User: The target is an ACT domain-containing protein from the Cyanobacteriota/Melainabacteria group, and the binder is a nanobody. How does the starting design sit on it?

Target: MRFTLEVTMTNSEGALERLLGRLRQRGFGILALNADVSGDYASLGARITVESMRPVEAALKQIAKLYDVEQVKVHHAEQEHAKRQNQPAELCLSL

Starting nanobody: QVQLQESGGGLVQAGGSLRLSCAASGRTDNIVRMGWYRQAPGKERELVATIDDDGSTNYADSVRGRFTIARDNAKNTVYLQMNSLNPEDTAVYYCNAKLLGPDGEDADTYWGQGTQVTVSS

This is the structural model for those sequences.
Amino acid sequence: MRFTLEVTMTNSEGALERLLGRLRQRGFGILALNADVSGDYASLGARITVESMRPVEAALKQIAKLYDVEQVKVHHAEQEHAKRQNQPAELCLSL
Amino acid sequence: QVQLQESGGGLVQAGGSLRLSCAASGRTDNIVRMGWYRQAPGKERELVATIDDDGSTNYADSVRGRFTIARDNAKNTVYLQMNSLNPEDTAVYYCNAKLLGPDGEDADTYWGQGTQVTVSS
């Protein structure tokens, strides 16, 4: 399964490396990374697309424990699209 | 939502002891880690000790053997027993809590307001 993690963290020395290392150590493959430092350089926002056989809740638990990490959100864009289309059209079968 | 209330700070002589408390209230069933951090004047905030939901603990090297973190799950309270204090332990001590959301799709961090610990020589 693929998930995008949206992480808000302090911009501490080595913080991004610790985040990525924790994900890889715990069996999450990193497919894409976009990271931006805030205007005052105090914060770092990271969007990370991960792939794993492990559930995403395990990733959240592991990276949420990092001192540097303040908030994490998960985006299930493909799964959310499938859920919104889970009502098949019904046909009238009178005849 | 979690609120953290710290207590137990104060002034103590070198070689003395203090016990800090951090009481968590609100939605506490999804706390995965609680911890103590400290910040001395002019320094960055640093780890002191953490305790996880499985009971695992971790300590900074500078406090190992002198400080003990413990959790009372019935009271949702974490304690930091600080023994053999020295002036270098002087700092504001902050409690924090790491929570998973109820659906497992977000995680947040909550911080206490801090409690002052001052160790005189």
């Amino acid at each position: 399964m693929r998930f995008t993690l949206e992480v808000t963290m302090t911009n501490s020395e080595g913080a991004l490396e610790r985040l990525l290392g924790r994900l890889r150590q715990r069996g999450f493959g990193i497919l894409a990374l976009n990271a931006d430092v805030s205007g005052d350089y105090a914060s770092l926002g990271a969007r990370i697309t991960v792939e794993s056989m492990r559930p995403v809740e395990a990733a959240l638990k592991q990276i949420a424990k990092l001192y540097d990490v303040e908030q994490v959100k998960v985006h299930h864009a493909e799964q959310e699209h499938a859920k919104r289309q889970n009502q098949p059209a019904e046909l009238c079968l009178s005849l | 939502q979690v609120q953290l209330q710290e207590s137990g700070g104060g002034l103590v002589q070198a070689g003395g002891s203090l016990r800090l408390s951090c009481a968590a209230s609100g939605r506490t069933d999804n706390i995965v880690r609680m911890g103590w951090y400290r910040q001395a004047p002019g320094k960055e905030r640093e780890l002191v000790a953490t305790i996880d939901d499985d009971g695992s603990t971790n300590y900074a090297d500078s406090v190992r053997g002198r400080f003990t973190i413990a959790r009372d799950n019935a009271k949702n309270t974490v304690y930091l027993q600080m023994n053999s204090l020295n002036p270098e332990d002087t700092a504001v001590y902050y409690c924090n809590a790491k929570l998973l959301g109820p659906d497992g799709e977000d995680a947040d961090t909550y911080w206490g307001q801090g409690t002052q610990v001052t160790v005189s020589s």

Model: Numbering each chain sequentially, the binder's CDR3 runs along a target strand, with backbone hydrogen bonds from Glu105, Ala107 and Thr109 to the target's Val74, Val72 and Glu70. The binder's Val32, Leu100, Asp52 and Asp53 meet the neighbouring helix around Lys61 and Lys65, while Lys98 hydrogen-bonds to the backbone where that helix gives way to a loop. All structures and binding outcomes here are computed predictions, not measurements.

User: I'm thinking about Arg33→Leu for the binder as a first step. Is it worth it?

Model: Probably, yes. A gain in binding is predicted, so it carries forward. Arg33 hydrogen-bonds to the backbone of the target's Lys65, whereas leucine rests against both Lys65 and Tyr67. It plausibly suits the aromatic ring and removes a positive charge beside the lysine.

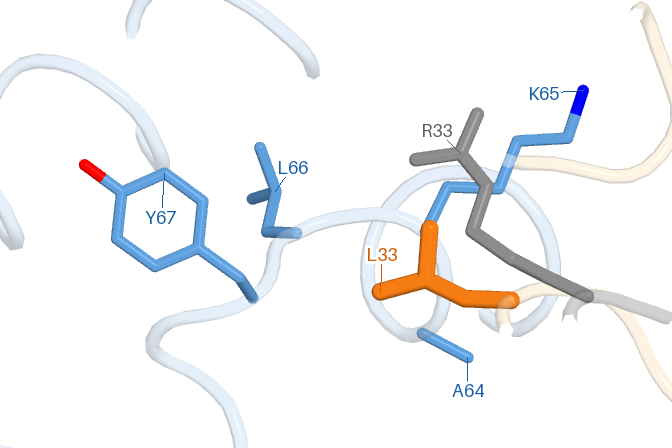
Arg33→Leu beside target Lys65 and Tyr67, with the old side chain gray, the new one orange and target residues blue. Throughout, dashed lines are the polar contacts of just the one model drawn; the text counts only contacts that most of the models share.

User: Is Leu100→Gln/Asp106→Ile a neutral change for binding?

Model: No, it's predicted to be very detrimental. Gln100 trades leucine's packing against the target's Leu60 and Lys61 for a hydrogen bond to the Leu60 backbone. Position 106 leaves the target's Lys73 for Ala64, Val69 and Glu70, and the pose shifts. Either replacement could be responsible.

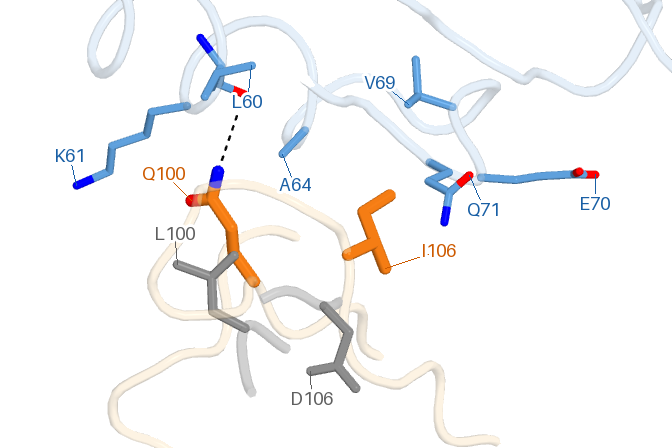
Leu100→Gln/Asp106→Ile near target Leu60, Lys61 and Val69, with the old binder laid onto the new pose.

User: Relative to the best design so far, would Asp106→Leu raise or lower binding?

Model: Lower it sharply, the prediction says. Leucine also abandons the target's Lys73, settling on Val69, Glu70 and Gln71, and the binder's Glu105 loses its backbone bond to Val74. A large hydrophobic side chain here seems to pull CDR3 out of register with the strand.

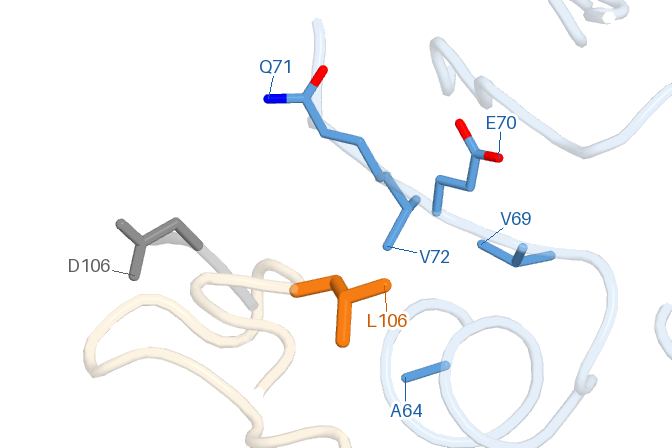
Asp106→Leu near target Val69, Glu70 and Gln71, with the old binder laid onto the new pose.

User: Is Val32→Asn/Leu33→Ala/Gly104→Leu worth making?

Model: Not for binding; no change is expected, so it's left out. Asn32 gives up contact with the target's Ala64 but hydrogen-bonds to the Lys61 backbone, and Ala33 no longer reaches Tyr67. Leu104 lies against the target's Glu57, which glycine only grazes. Gains and losses may cancel.

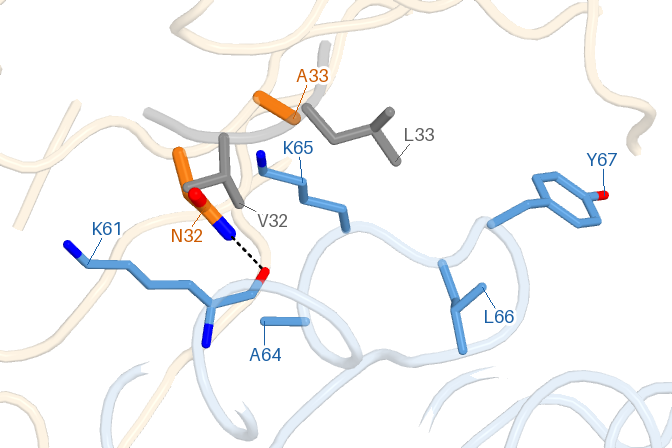
Val32→Asn/Leu33→Ala beside target Lys61, Lys65 and Tyr67.

User: Would Leu100→Gly be neutral?

Model: No, a large loss of binding is predicted. Glycine makes a backbone hydrogen bond with the target's Lys61 but has no side chain to cover it or Leu60. The binder's Glu105 also loses its bond to Val74, suggesting that leucine both grips the helix and steadies CDR3.

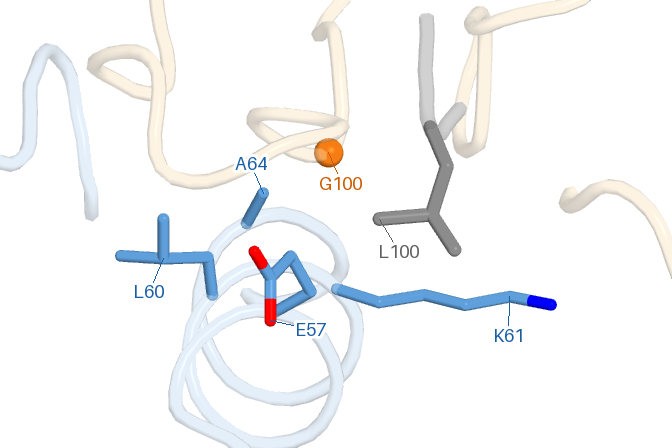
Leu100→Gly beside target Leu60 and Lys61.

User: Which way would Lys98→Ile move binding?

Model: Far down, according to the prediction. Lys98 lies against the target's Tyr67 and hydrogen-bonds to the Val69 backbone; with isoleucine, the binder has no reliable placement. Lysine's reach and amino group probably suit the exposed backbone oxygens beyond the helix, to which isoleucine's side chain cannot bond.

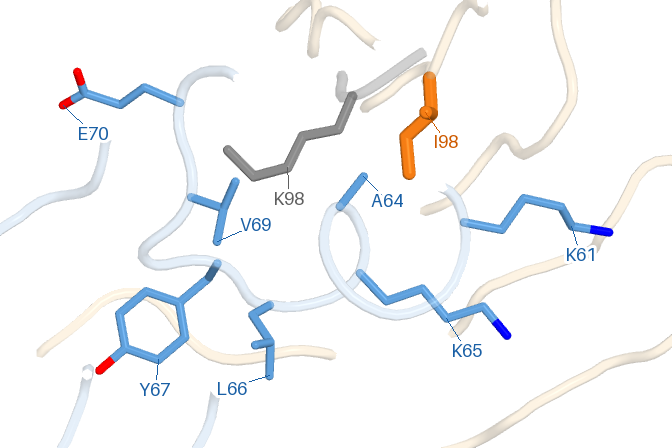
Lys98→Ile near target Tyr67 and Val69.

User: I'm considering Asp54→Glu. Is it worthwhile?

Model: Not for binding, which is predicted to hold steady, so Asp54 stays. Both acids form a salt bridge with the target's Lys65, whose flexible side chain can presumably accommodate either length.

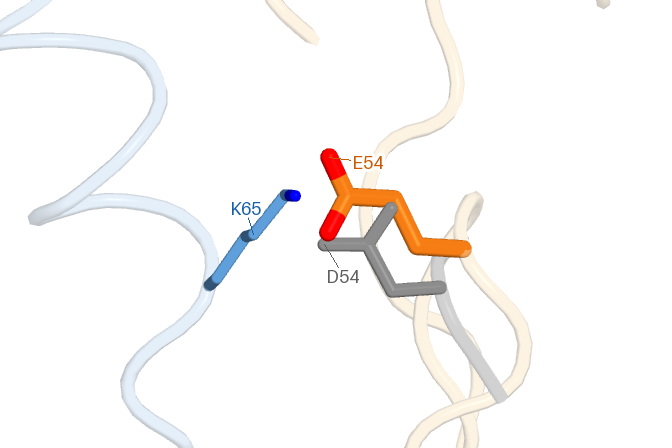
Asp54→Glu beside target Lys65.

User: Is Leu100→Glu/Ala107→His/Asp108→Ile neutral as far as binding goes?

Model: No, it's expected to be highly detrimental. Glu100 loses the target's Leu60 and only brushes Lys61. His107 touches Ala64 but lacks alanine's backbone bond to Val72, and Ile108 loses Gln71 without finding a steady partner. Helix and strand contacts both suffer, so no single replacement can be blamed.

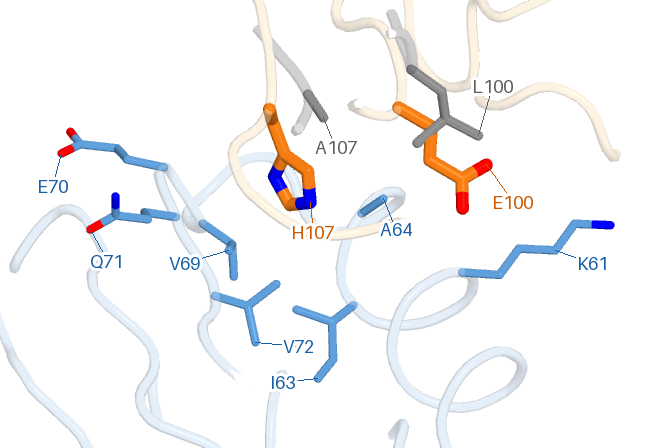
Leu100→Glu/Ala107→His near target Lys61, Ala64 and Val72, with the old binder laid onto the new pose.

User: Would Val32→Asp/Asp54→Lys/Leu100→Tyr raise or lower binding?

Model: Lower it greatly, in the prediction, and no dependable pose emerges. Val32 and Leu100 normally lie against the target's helix, while Asp54 pairs with its Lys65. Charge at 32, bulk at 100 and a lysine facing a lysine are all possible causes.

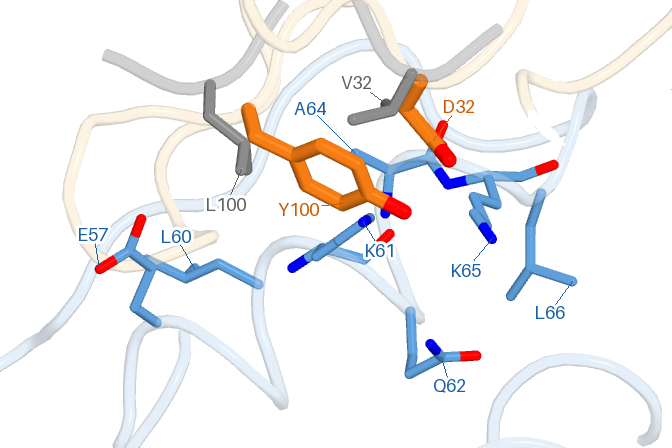
Val32→Asp/Leu100→Tyr near target Leu60, Lys61 and Lys65, with the variant laid onto the earlier design's pose.

User: What about Leu33→Tyr/Leu100→Arg? Worth it?

Model: Probably not; binding is predicted to fall steeply. The leucines cover the target's Lys65 and Tyr67, and its Leu60 and Lys61, respectively, but this variant's placement is uncertain. Tyrosine may crowd its site, or arginine may be repelled by Lys61.

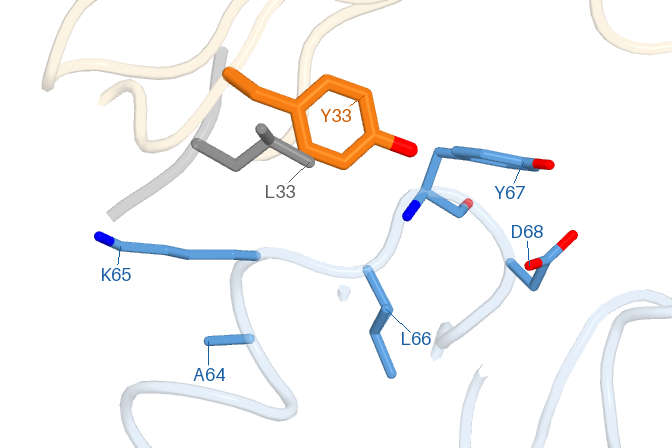
Leu33→Tyr beside target Lys65 and Tyr67.

User: Is Asp53→Ser a neutral change?

Model: Yes, it's predicted to be neutral, and it isn't kept. Asp53 forms salt bridges with the target's Lys61 and Lys65, which serine hardly reaches. Those pairings may add little, perhaps because water competes for them and the binder has other acids nearby.

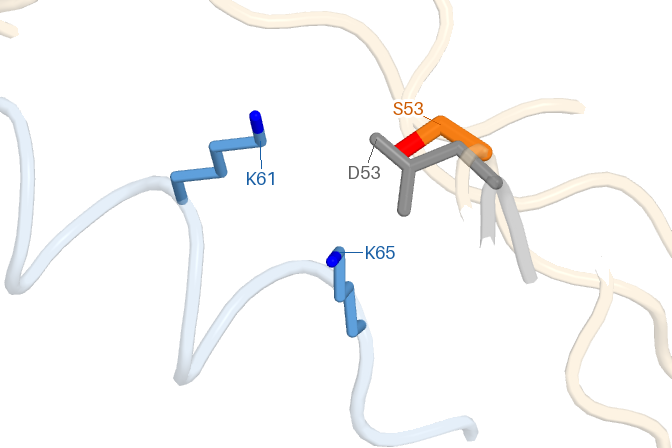
Asp53→Ser near target Lys61 and Lys65.

User: Would Asp108→Lys raise or lower binding?

Model: Neither; predicted binding stays about level, so Asp108 remains. Lysine loses the hydrogen bond to the target's Gln71 but still leans on that residue. Neither the bond nor the negative charge appears essential.

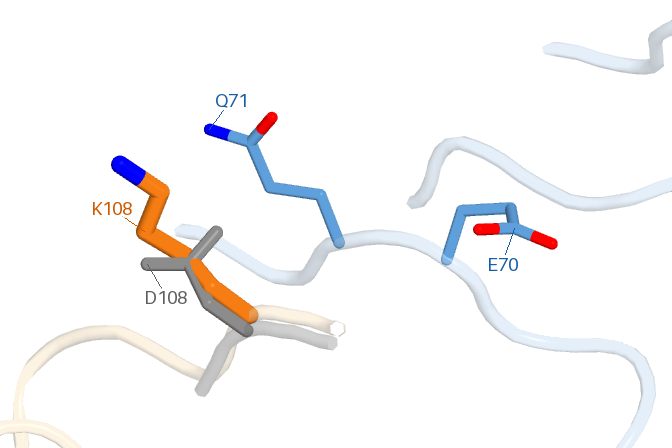
Asp108→Lys beside target Glu70 and Gln71.

User: I'm thinking about Asp54→Tyr/Asp108→Gly. Is that worth doing?

Model: Probably not; a large drop in binding is predicted, without a trustworthy pose. Tyrosine cannot keep the salt bridge to the target's Lys65, and glycine has no side chain for Gln71. Glycine might also loosen CDR3, but this step can't separate the effects.

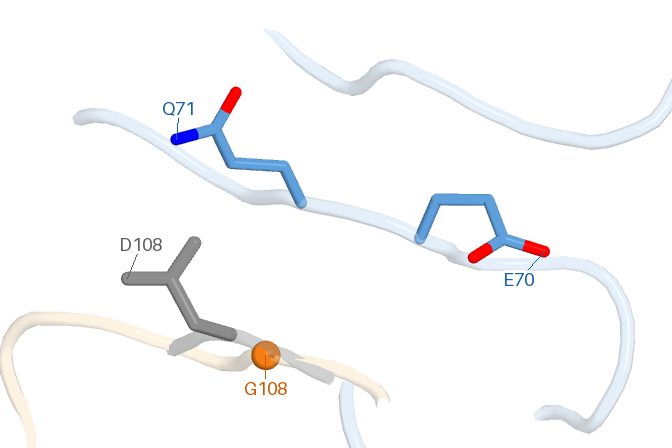
Asp108→Gly beside target Glu70 and Gln71.

User: Is Gly104→Leu neutral by itself?

Model: No, it's predicted to be beneficial, and it joins the best design so far. Leucine rests on the target's Glu57, where glycine offers almost nothing, and the binder's Asp52 regains a salt bridge with Lys65. Extra coverage of the helix probably helps. This also suggests that Val32→Asn/Leu33→Ala together cancelled the benefit earlier.

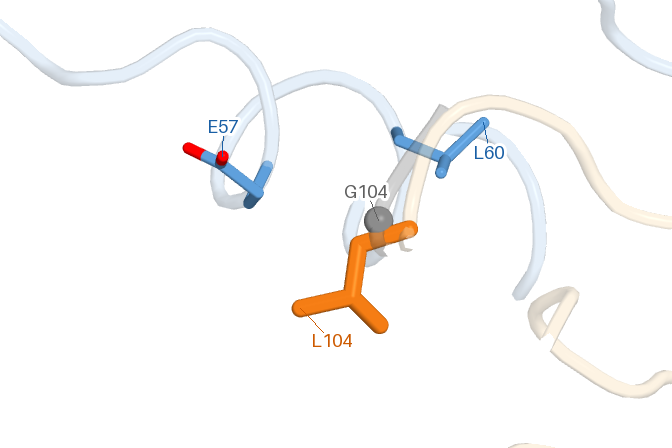
Gly104→Leu near target Glu57 and Leu60.

User: Against that design, would Val32→Phe/Leu100→Tyr raise or lower binding?

Model: Lower it substantially, by the prediction. Phe32 still meets the target's Lys61, Ala64 and Lys65, and Tyr100 still meets Leu60 and Lys61, so their own contacts don't explain it. The binder's Leu33 does lose Tyr67, and Asp53 its bridge to Lys65, hinting that the rings disturb the surrounding fit.

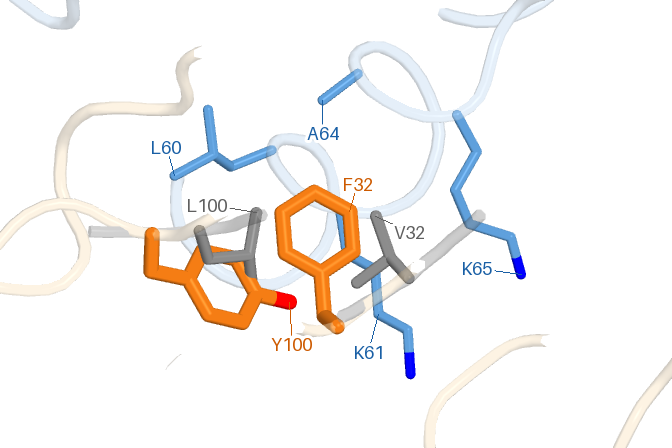
Val32→Phe/Leu100→Tyr against target Leu60, Lys61, Ala64 and Lys65.

User: Is Asn58→Ile/Glu105→Leu/Ala107→Val worth it?

Model: Probably, yes. Binding is predicted to improve, and all three carry forward. Ile58 sits against the target's Tyr67, which asparagine scarcely touches. Leu105 trades a hydrogen bond to His76 for packing on Val74, and Val107 reaches beyond Val72 to Leu60 and Ala64. Both keep their backbone bonds to the strand. Better hydrophobic coverage is the likely reason, though each replacement's share is unknown.

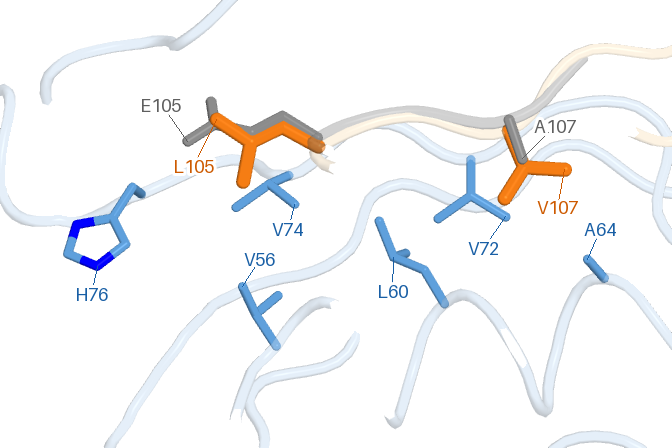
Glu105→Leu/Ala107→Val beside target Leu60, Ala64, Val72 and Val74.

User: Is Asp106→Thr/Asp108→Asn neutral for binding?

Model: No, it's predicted to be beneficial, so both are kept. The contacts don't show why: position 106 skims the target's Leu60, Val72 and Lys73 before and after, and Asn108 preserves the hydrogen bond to Gln71. Threonine's preference for strands or reduced negative charge near the target's Glu70 might contribute.

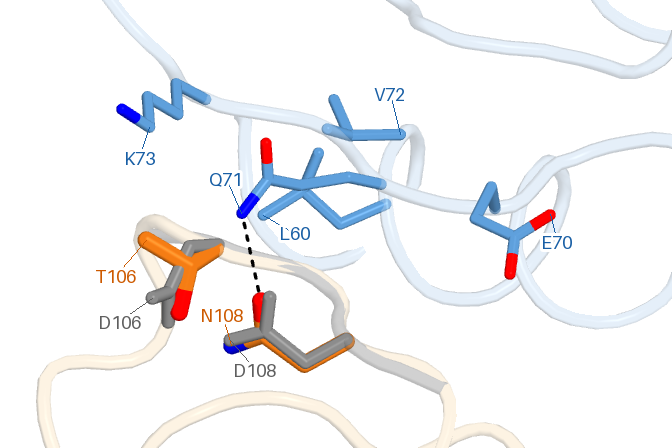
Asp106→Thr/Asp108→Asn along target Glu70, Gln71, Val72 and Lys73.

User: Which design is best overall?

Model: The one carrying Arg33→Leu/Asn58→Ile/Gly104→Leu/Glu105→Leu/Asp106→Thr/Ala107→Val/Asp108→Asn. It's predicted to bind far better than the start, with a confidently modelled interface.

Final nanobody: QVQLQESGGGLVQAGGSLRLSCAASGRTDNIVLMGWYRQAPGKERELVATIDDDGSTIYADSVRGRFTIARDNAKNTVYLQMNSLNPEDTAVYYCNAKLLGPDLLTVNTYWGQGTQVTVSS

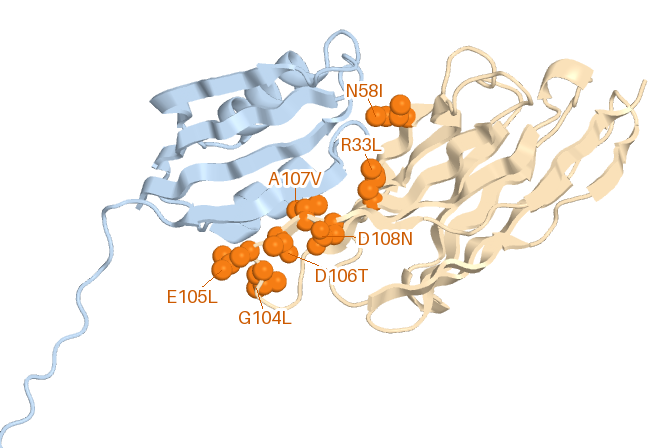
The whole final complex, with the target pale blue, the binder pale orange and the side chains that differ from the start as orange spheres.

User: So what does this target want from a binder?

Model: The predictions favor a CDR3 that pairs with the target's strand through the backbone at binder positions 105, 107 and 109, while aliphatic side chains cover the adjoining surface. That means Leu100 on the target's Leu60 and Lys61, Val32 on Ala64 and Lys65, and Leu33 on Lys65 and Tyr67. Leucine also helps at 104, although its contact with Glu57 isn't prominent in the final model. Ile58, Leu105 and Val107 are favored as a group.

Among the binder's polar residues, the predictions favor Lys98 for reaching the target's Val69 backbone, and an acid of either length at 54 facing Lys65, though that acid is only removed alongside other replacements. Thr106 and Asn108 do well together, while 53 accepts serine and 108 accepts lysine.

They argue against isoleucine at 98, a large hydrophobic residue at 106 and giving up Leu100, since every variant lacking it fares much worse. Aromatic rings at 32, 33 or 54, histidine at 107 and glycine at 108 are also suspect, but that evidence comes only from combined replacements.